# Minibinder variants against a bacterial PspA-associated domain

The target is a PspA-associated domain-containing protein from Bacteria.

Target sequence: MIIRIMSEGQYRMPSGHLDQLNDLDAQVVLAVAQGDQAHFQTTYAQMLDFVRQQGEPVAATELVESDVILPAPDLELKEAQQLFKGEGIIPG

Starting binder sequence: SNWQPKPEDLALVQRYKRLIEEAKTPKEMRKIVKDTKADTKQILEDLVAEAHDPNTSPEDRKKIEAFKEEIYATGDFGRFKLLWLEKQ

Predicted structure:
Amino acid sequence: MIIRIMSEGQYRMPSGHLDQLNDLDAQVVLAVAQGDQAHFQTTYAQMLDFVRQQGEPVAATELVESDVILPAPDLELKEAQQLFKGEGIIPG
Amino acid sequence: SNWQPKPEDLALVQRYKRLIEEAKTPKEMRKIVKDTKADTKQILEDLVAEAHDPNTSPEDRKKIEAFKEEIYATGDFGRFKLLWLEKQ
């Protein structure tokens, strides 16, 4: 799975990490539904850090179309409420 | 090194970014996503060829790859906004 963090780059996520990524996505959905900006910011930062730490950066010479696009870390809660509506942003 | 994107290529990418930002409906966005991919295909192929040219300096190659990244990010932005509009 190729994940782009907007304004940063692309990461290759091994299939073995997808369950934890889905758990983080679900936690972001919950924080957004609660309307809690501090909880959203913390939980979304954790999701992005998971991608950065467990993903393999895609080399600039190997750029491809992304499977998942995550918004920039400065995402406002209002924008997040539209993006994390329902099932979240990670497919599956 | 002083490599820079062709002005027409840069203007095209900037125009698609603006179209993506302004689109209001999934129908508009589906067309923009399709057109962005079609109109940037040749630009990307030319950039790949320049980046693999043995005469391209490492510094120029880095700038070429950064512009390739900008083009891919623009396409991803369009596809991201399409998904967002479809959820509305």
């Amino acid at each position: 799975m190729i994940i782009r963090i907007m304004s940063e780059g692309q990461y290759r996520m091994p299939s073995g990490h997808l369950d934890q990524l889905n758990d983080l996505d679900a936690q972001v959905v919950l924080a957004v539904a609660q309307g809690d900006q501090a909880h959203f910011q913390t939980t979304y930062a954790q999701m992005l850090d998971f991608v950065r730490q467990q993903g393999e950066p895609v080399a600039a010479t190997e750029l491809v179309e992304s499977d998942v696009i995550l918004p920039a870390p400065d995402l406002e809660l209002k924008e997040a409420q539209q993006l994390f509506k329902g099932e979240g942003i990670i497919p599956g | 090194s002083n490599w820079q994107p062709k002005p027409e290529d840069l203007a095209l990418v900037q125009r698609y970014k603006r179209l993506i930002e302004e689109a209001k409906t999934p129908k508009e966005m589906r067309k923009i996503v399709k057109d962005t991919k079609a109109d940037t295909k040749q630009i990307l192929e030319d950039l790949v060829a320049e980046a693999h040219d043995p005469n391209t300096s490492p510094e120029d190659r880095k700038k070429i790859e950064a512009f390739k990244e900008e083009i891919y990010a623009t396409g991803d932005f369009g596809r991201f906004k399409l998904l967002w509009l479809e959820k509305q």

All structures and binding outcomes here are computed predictions, and none is an experimental measurement.

## Helices 2 and 3 along the target's loops and strands

The K37M mutant, altered in binder helix 2, ranks lower than the starting design, which stays the baseline. Binder K37 only grazes target E65, yet with methionine there the binder cannot be placed reliably on the target. Losing a positive charge near the glutamate may matter, but so faint a contact does not explain the result well.

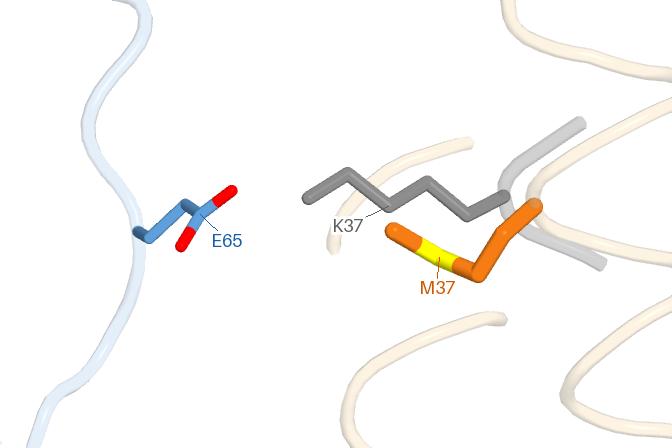
K37M beside target E65, with the old side chain in gray, the new one in orange and the target in blue. Only one of the repeated predictions is pictured each time, with dashes for its possible hydrogen bonds; the text goes by what most predictions agree on, which may be fewer bonds.

With F80L, in helix 3, predicted binding is much stronger, and this mutant becomes the baseline. The phenylalanine lies against target I69, P71, L83 and I89, and leucine keeps all but I89. Binder L83 now meets target L83 and I89, and binder K87 reaches target Q82, while binder D76 loses its hydrogen bond to the backbone of target S66. The smaller side chain probably lets the helix settle better against this hydrophobic patch.

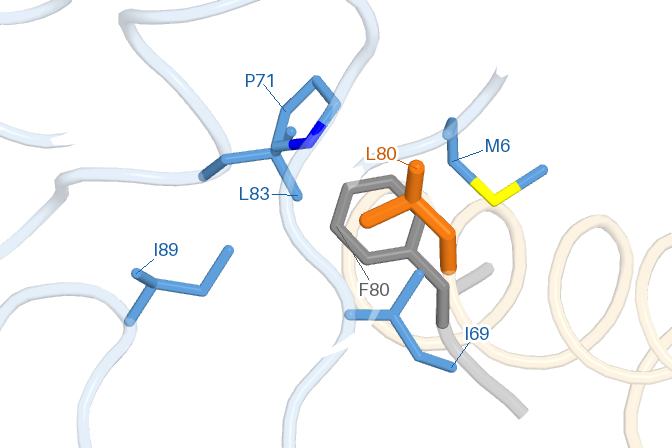
F80L among target M6, I69, P71, L83 and I89.

Next door in helix 3, R79W ranks far lower than the baseline and is dropped. The arginine forms a salt bridge with target E65, donates a hydrogen bond to the backbone of target S66 and rests on target I69. The tryptophan mutant yields no dependable model of the complex. A rigid, neutral ring cannot form the salt bridge and likely fits poorly at this polar site.

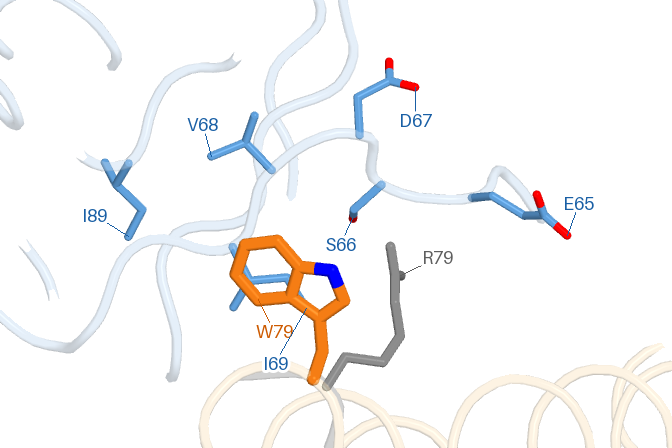
R79W with target E65, S66, D67, V68, I69 and I89.

Y72K, also in helix 3, ranks far higher and takes over as the baseline. Tyrosine leans on target L63 and V64, whereas lysine keeps the L63 contact and hydrogen-bonds to the V64 backbone. Elsewhere, binder L44 gains contact with target L63, binder K68 bonds to the backbone of target E62, and binder F77 meets target M6. A slender, flexible side chain with a charged tip seems to suit this loop's backbone carbonyls better than a bulky ring does.

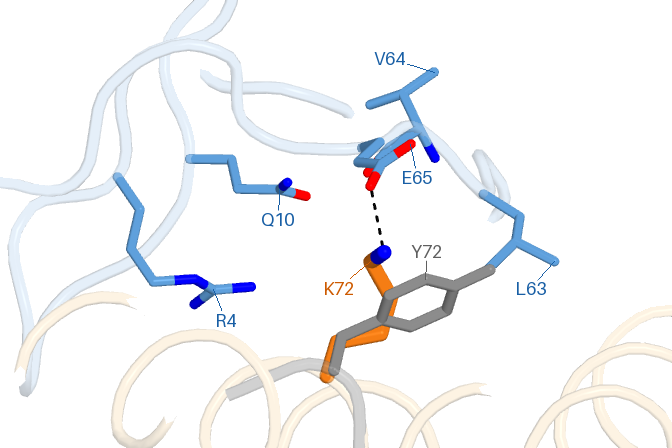
Y72K near target R4, Q10, L63, V64 and E65.

Predicted binding is far weaker with D76I, a turn further along helix 3, so the baseline keeps its aspartate. D76 sits against target R4 and I69, forming a salt bridge with R4 and a hydrogen bond with target S66. With isoleucine, the binder's position becomes uncertain. A hydrocarbon side chain can make neither polar interaction, which probably leaves those target groups short of a partner.

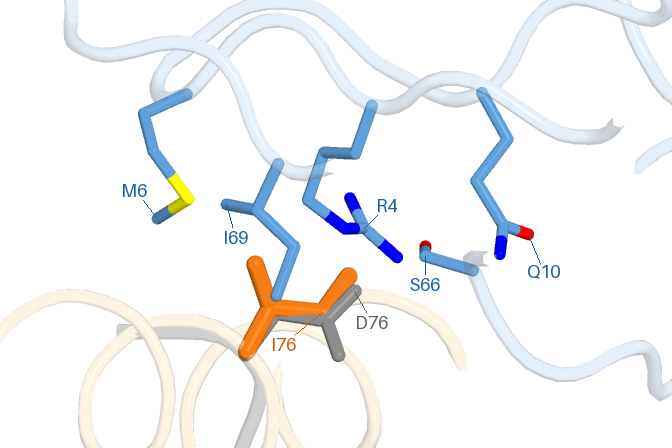
D76I laid onto the baseline's pose, with target R4, M6, Q10, S66 and I69.

## The hydrophobic patch and the flanks

L80F, which restores the starting residue in helix 3, ranks far below the baseline and is not kept. Both side chains touch target I69, P71 and L83, so the differences appear elsewhere. Binder F77 leaves target M6, binder K68 loses its bond to the backbone of target E62, and binder K72 shifts its hydrogen bond from the target's V64 backbone to that of E62. The larger ring may change how the whole helix sits.

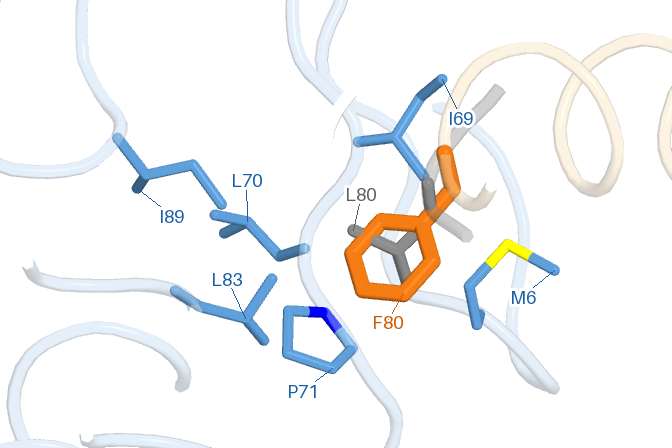
L80F surrounded by target M6, I69, L70, P71, L83 and I89.

At the same position, L80Y makes predicted binding much weaker, and leucine stays. Tyrosine reaches the same target residues, I69, P71 and L83, and binder K72 again trades the backbone of target V64 for that of E62. Taken with the phenylalanine result, this suggests that an aromatic ring is a poor shape for the patch. The hydroxyl may add a cost in such nonpolar surroundings.

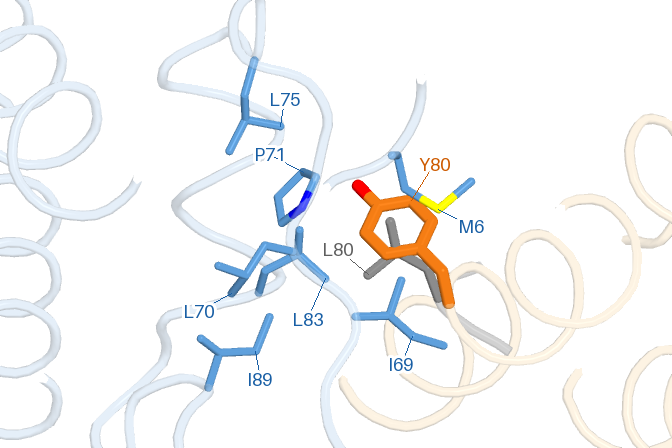
L80Y with target residues including I69, P71, L75 and L83.

In helix 2, L44F ranks lower and is set aside. Either residue touches target L63, but in the mutant binder V48 no longer does. Binder K68 also loses its hydrogen bonds to the backbone of target A60 and E62, while binder K72 gains one to the E62 backbone. The extra bulk plausibly disturbs the way neighboring side chains hold this loop.

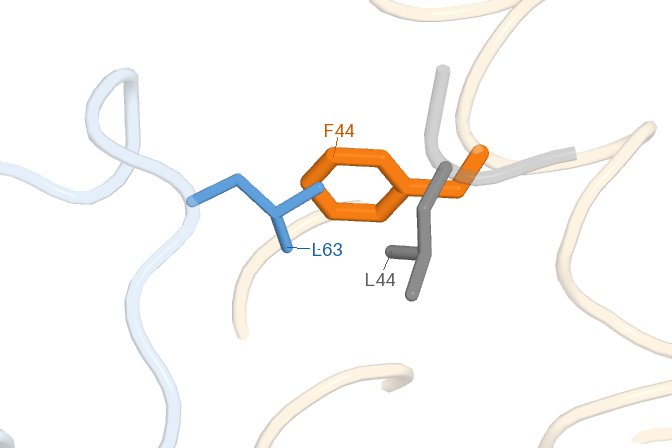
L44F next to target L63.

Q88F, at the binder's C-terminus just past helix 3, gives weaker predicted binding, leaving the baseline as it is. Glutamine hardly reaches target Q82, whereas phenylalanine lies against it. Farther off, binder K72 loses its bond to the backbone of target V64. These changes give no clear cause, but they show that an added contact need not improve a design.

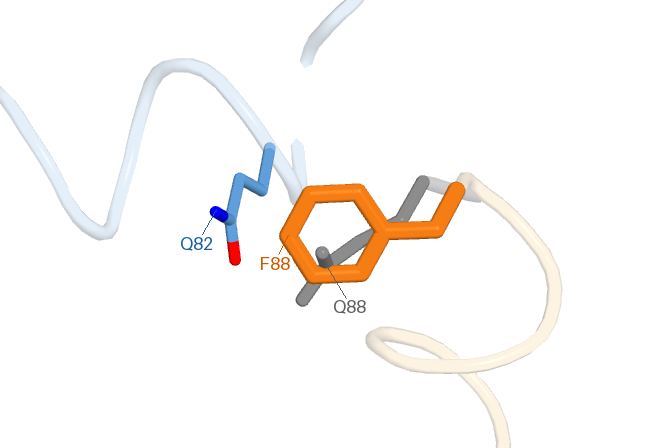
Q88F beside target Q82.

Back in helix 3, the L80V mutant ranks far lower and is discarded. Leucine spans target I69, P71 and L83, while valine gives no trustworthy arrangement of the two proteins. Valine is shorter, branches close to the backbone and is less favorable in helices, so it may fail to fill the space that leucine occupies.

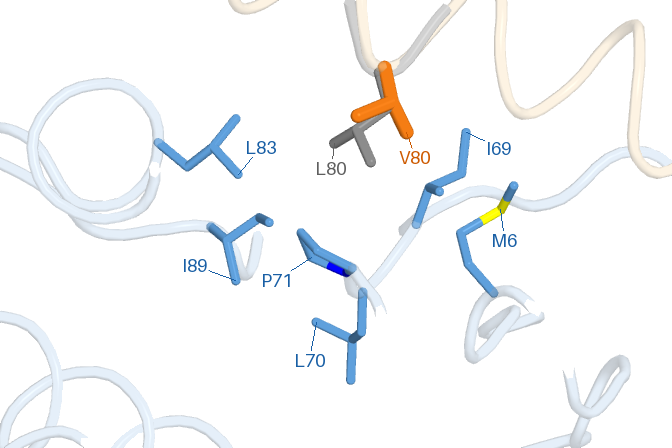
L80V facing target M6, I69, L70, P71, L83 and I89.

With L80M, predicted binding is far weaker than for the baseline, which retains L80. Methionine still touches target I69 and P71 but exchanges target L83 for M6. Binder F77 loses target M6, binder L83 loses target I89, and binder K72 loses its bond to the backbone of target V64. Across the residues tried here, hydrophobicity alone seems insufficient, and the patch appears to favor leucine's particular length and branching.

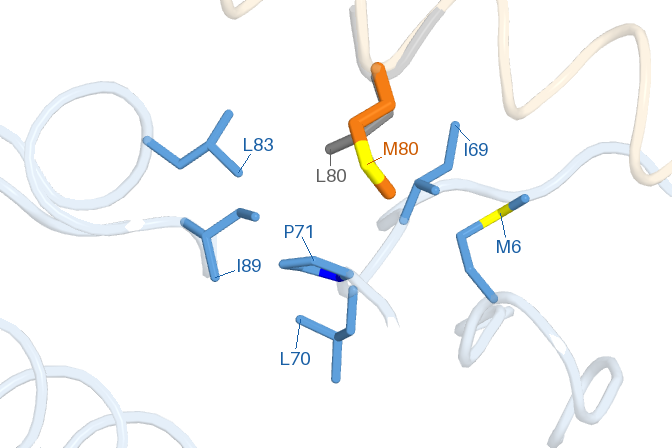
L80M amid target M6, I69, L70, P71, L83 and I89.

## Helix 3 near target I89, M6 and R4

The binder swap L83F, in helix 3, leaves the ranking about level and is not carried forward. Phenylalanine covers target L83 and I89 just as leucine does, although binder F77 loses contact with target M6 and binder K87 no longer rests on target L83. This site seems to have more room for a ring than position 80 has.

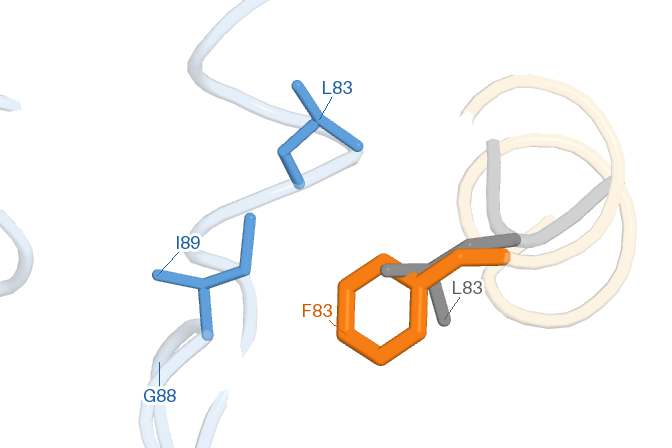
Binder L83F with target L83, G88 and I89.

F77I, in the same helix, ranks lower, so phenylalanine remains. Both residues contact target M6, and the mutant loses the hydrogen bond from binder K72 to the backbone of target V64. Aromatic rings often pair well with methionine sulfur, which could favor phenylalanine, though the contacts alone do not establish that.

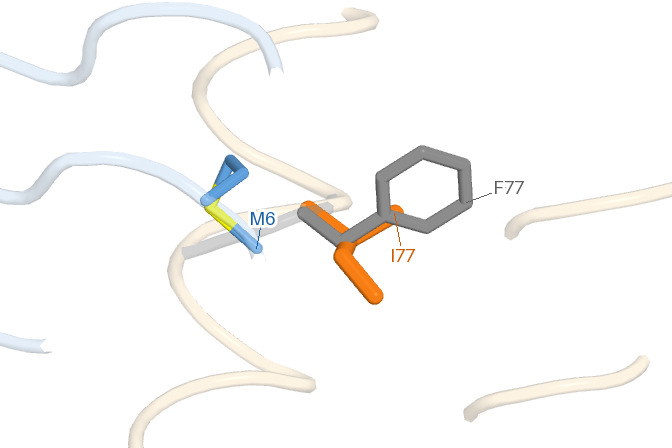
F77I alongside target M6.

Predicted binding becomes much weaker with D76N, and the baseline is unchanged. The aspartate touches target R4 and I69, pairs with the charge of R4 and hydrogen-bonds to target S66, while the asparagine mutant has no reliably modelled position. Asparagine is nearly the same size and can still form hydrogen bonds. Together with D76I, this points to the negative charge as the likely requirement.

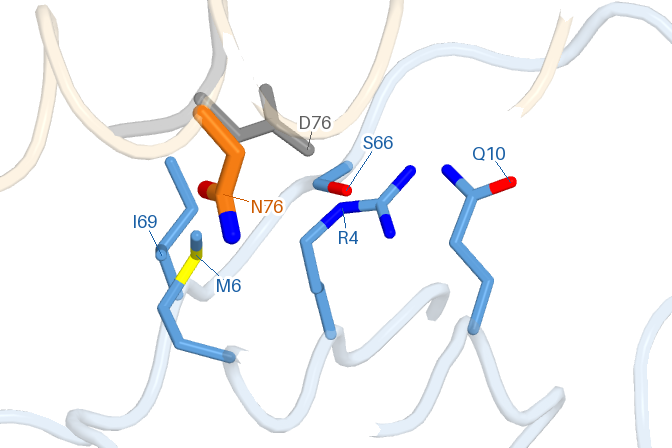
D76N laid onto the baseline's pose, with target R4, M6, Q10, S66 and I69.

## The edges around target T61 and I89

K68M, in helix 3, ranks higher and becomes the baseline. Lysine hydrogen-bonds to the backbone of target A60 and E62, whereas methionine nestles against target A60 and T61. Binder K72 takes over those backbone bonds, giving up target L63 and the V64 backbone, and binder V48 gains contact with target T61. The benefit may come from adding nonpolar contact while another lysine keeps the loop's carbonyls satisfied.

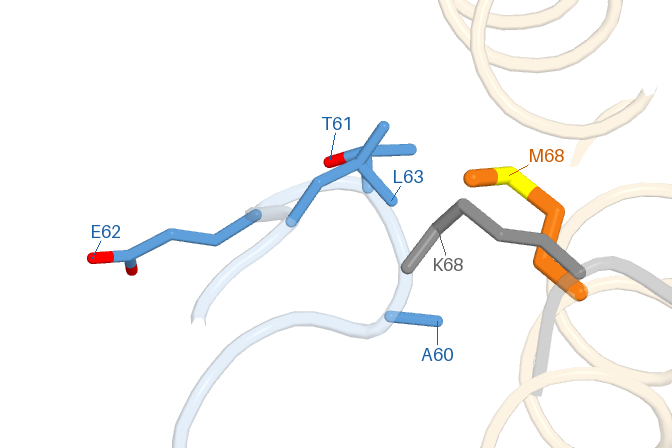
K68M against target A60, T61, E62 and L63.

Predicted binding is about the same with binder L83Y, so the baseline keeps leucine. Tyrosine preserves the contacts with target L83 and I89. Binder Q88 gains a hydrogen bond to target Q82, while binder K87 loses one to the backbone of target L83. As with phenylalanine, this part of helix 3 appears to accept a ring without benefiting from it.

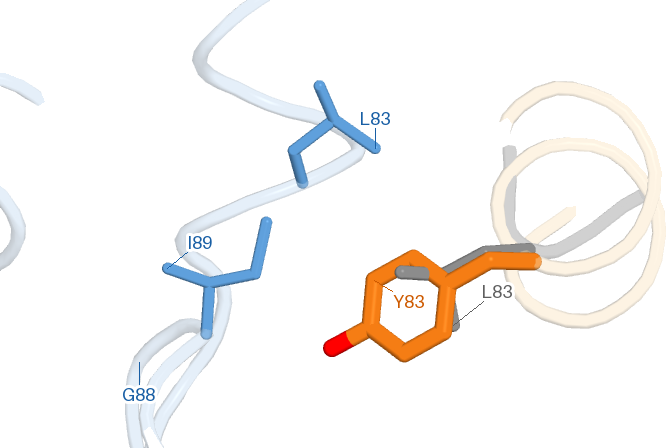
Binder L83Y near target L83, G88 and I89.

The helix 2 mutant V48E ranks roughly even with the baseline and is not adopted. Valine touches target T61 and L63, and glutamate keeps only L63. Binder H52 picks up the T61 contact, while binder M68 loses target A60. The position may be exposed enough for glutamate's carbon chain to meet the loop while its charge stays in water.

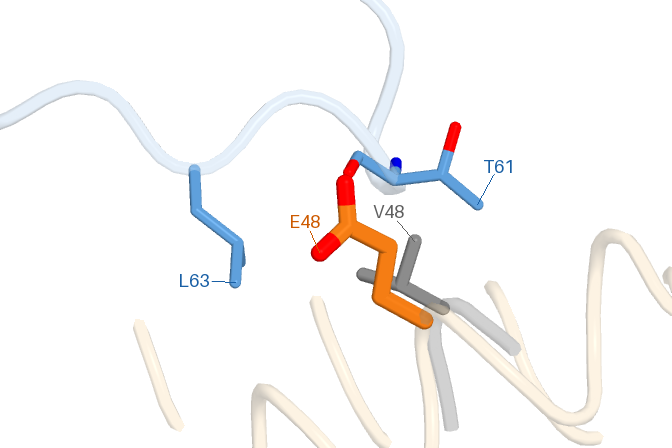
V48E with target T61 and L63.

K37N, also in helix 2, makes little difference to predicted binding, and lysine stays. In this baseline K37 forms a salt bridge with target E65, whereas asparagine has no consistent contact with the target. Binder K87 gains a hydrogen bond to the backbone of target G88. The bridge seems dispensable, perhaps because binder R79 also pairs with target E65. Charge loss alone is therefore a doubtful explanation for K37M, although that swap is made on a different baseline.

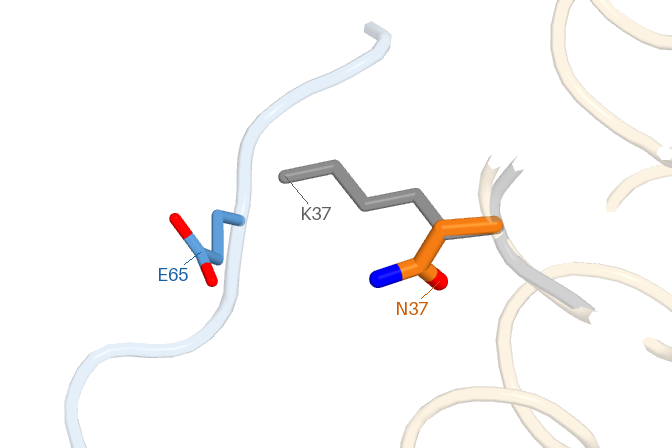
K37N beside target E65.

## The whole interface

The best design overall carries K68M+Y72K+F80L. It ranks far higher than the starting design, and its interface is predicted with confidence.

Final binder sequence: SNWQPKPEDLALVQRYKRLIEEAKTPKEMRKIVKDTKADTKQILEDLVAEAHDPNTSPEDRKKIEAFMEEIKATGDFGRLKLLWLEKQ

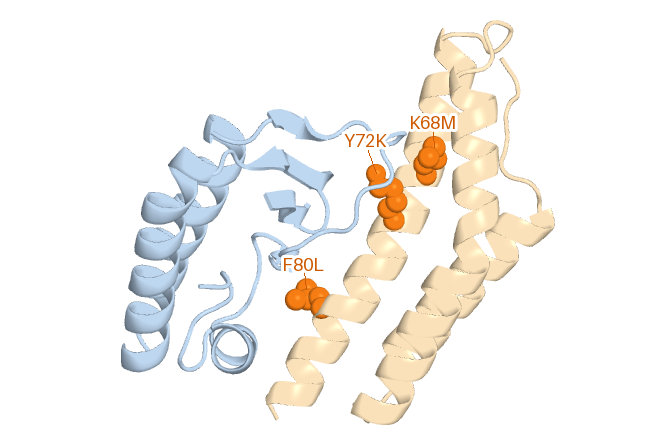
The final complex, with the target in pale blue, the binder in pale orange and the side chains that differ from the start as orange spheres.

The predictions favor a binder whose helix 3 has a charged center. Binder D76 pairs with target R4 and hydrogen-bonds to target S66, while binder R79 pairs with target E65 and bonds to the S66 backbone. Binder E69 also forms a salt bridge with target R4, though no mutant tests it.

On one side of this center, the favored side chains are mostly hydrophobic. Leucine at binder position 80 fits target I69, P71 and L83, and phenylalanine is preferred to isoleucine at 77. Binder position 83 accepts leucine, phenylalanine or tyrosine. The untested binder residues W84 and K87 extend the interface over target Q82 and L83.

On the other side, the target's A60 to L63 loop is best matched by methionine at binder position 68, leucine at 44 and lysine at 72. That lysine bonds to the loop's backbone and to target Q10, despite lying near the like charge of target R4. Binder position 48 tolerates glutamate, and position 37 gives mixed results.

The predictions argue most strongly against removing the charge at binder position 76, placing tryptophan at 79 or tyrosine at 72, and replacing L80 with an aromatic, shorter or unbranched side chain. They also disfavor phenylalanine at 44 and 88.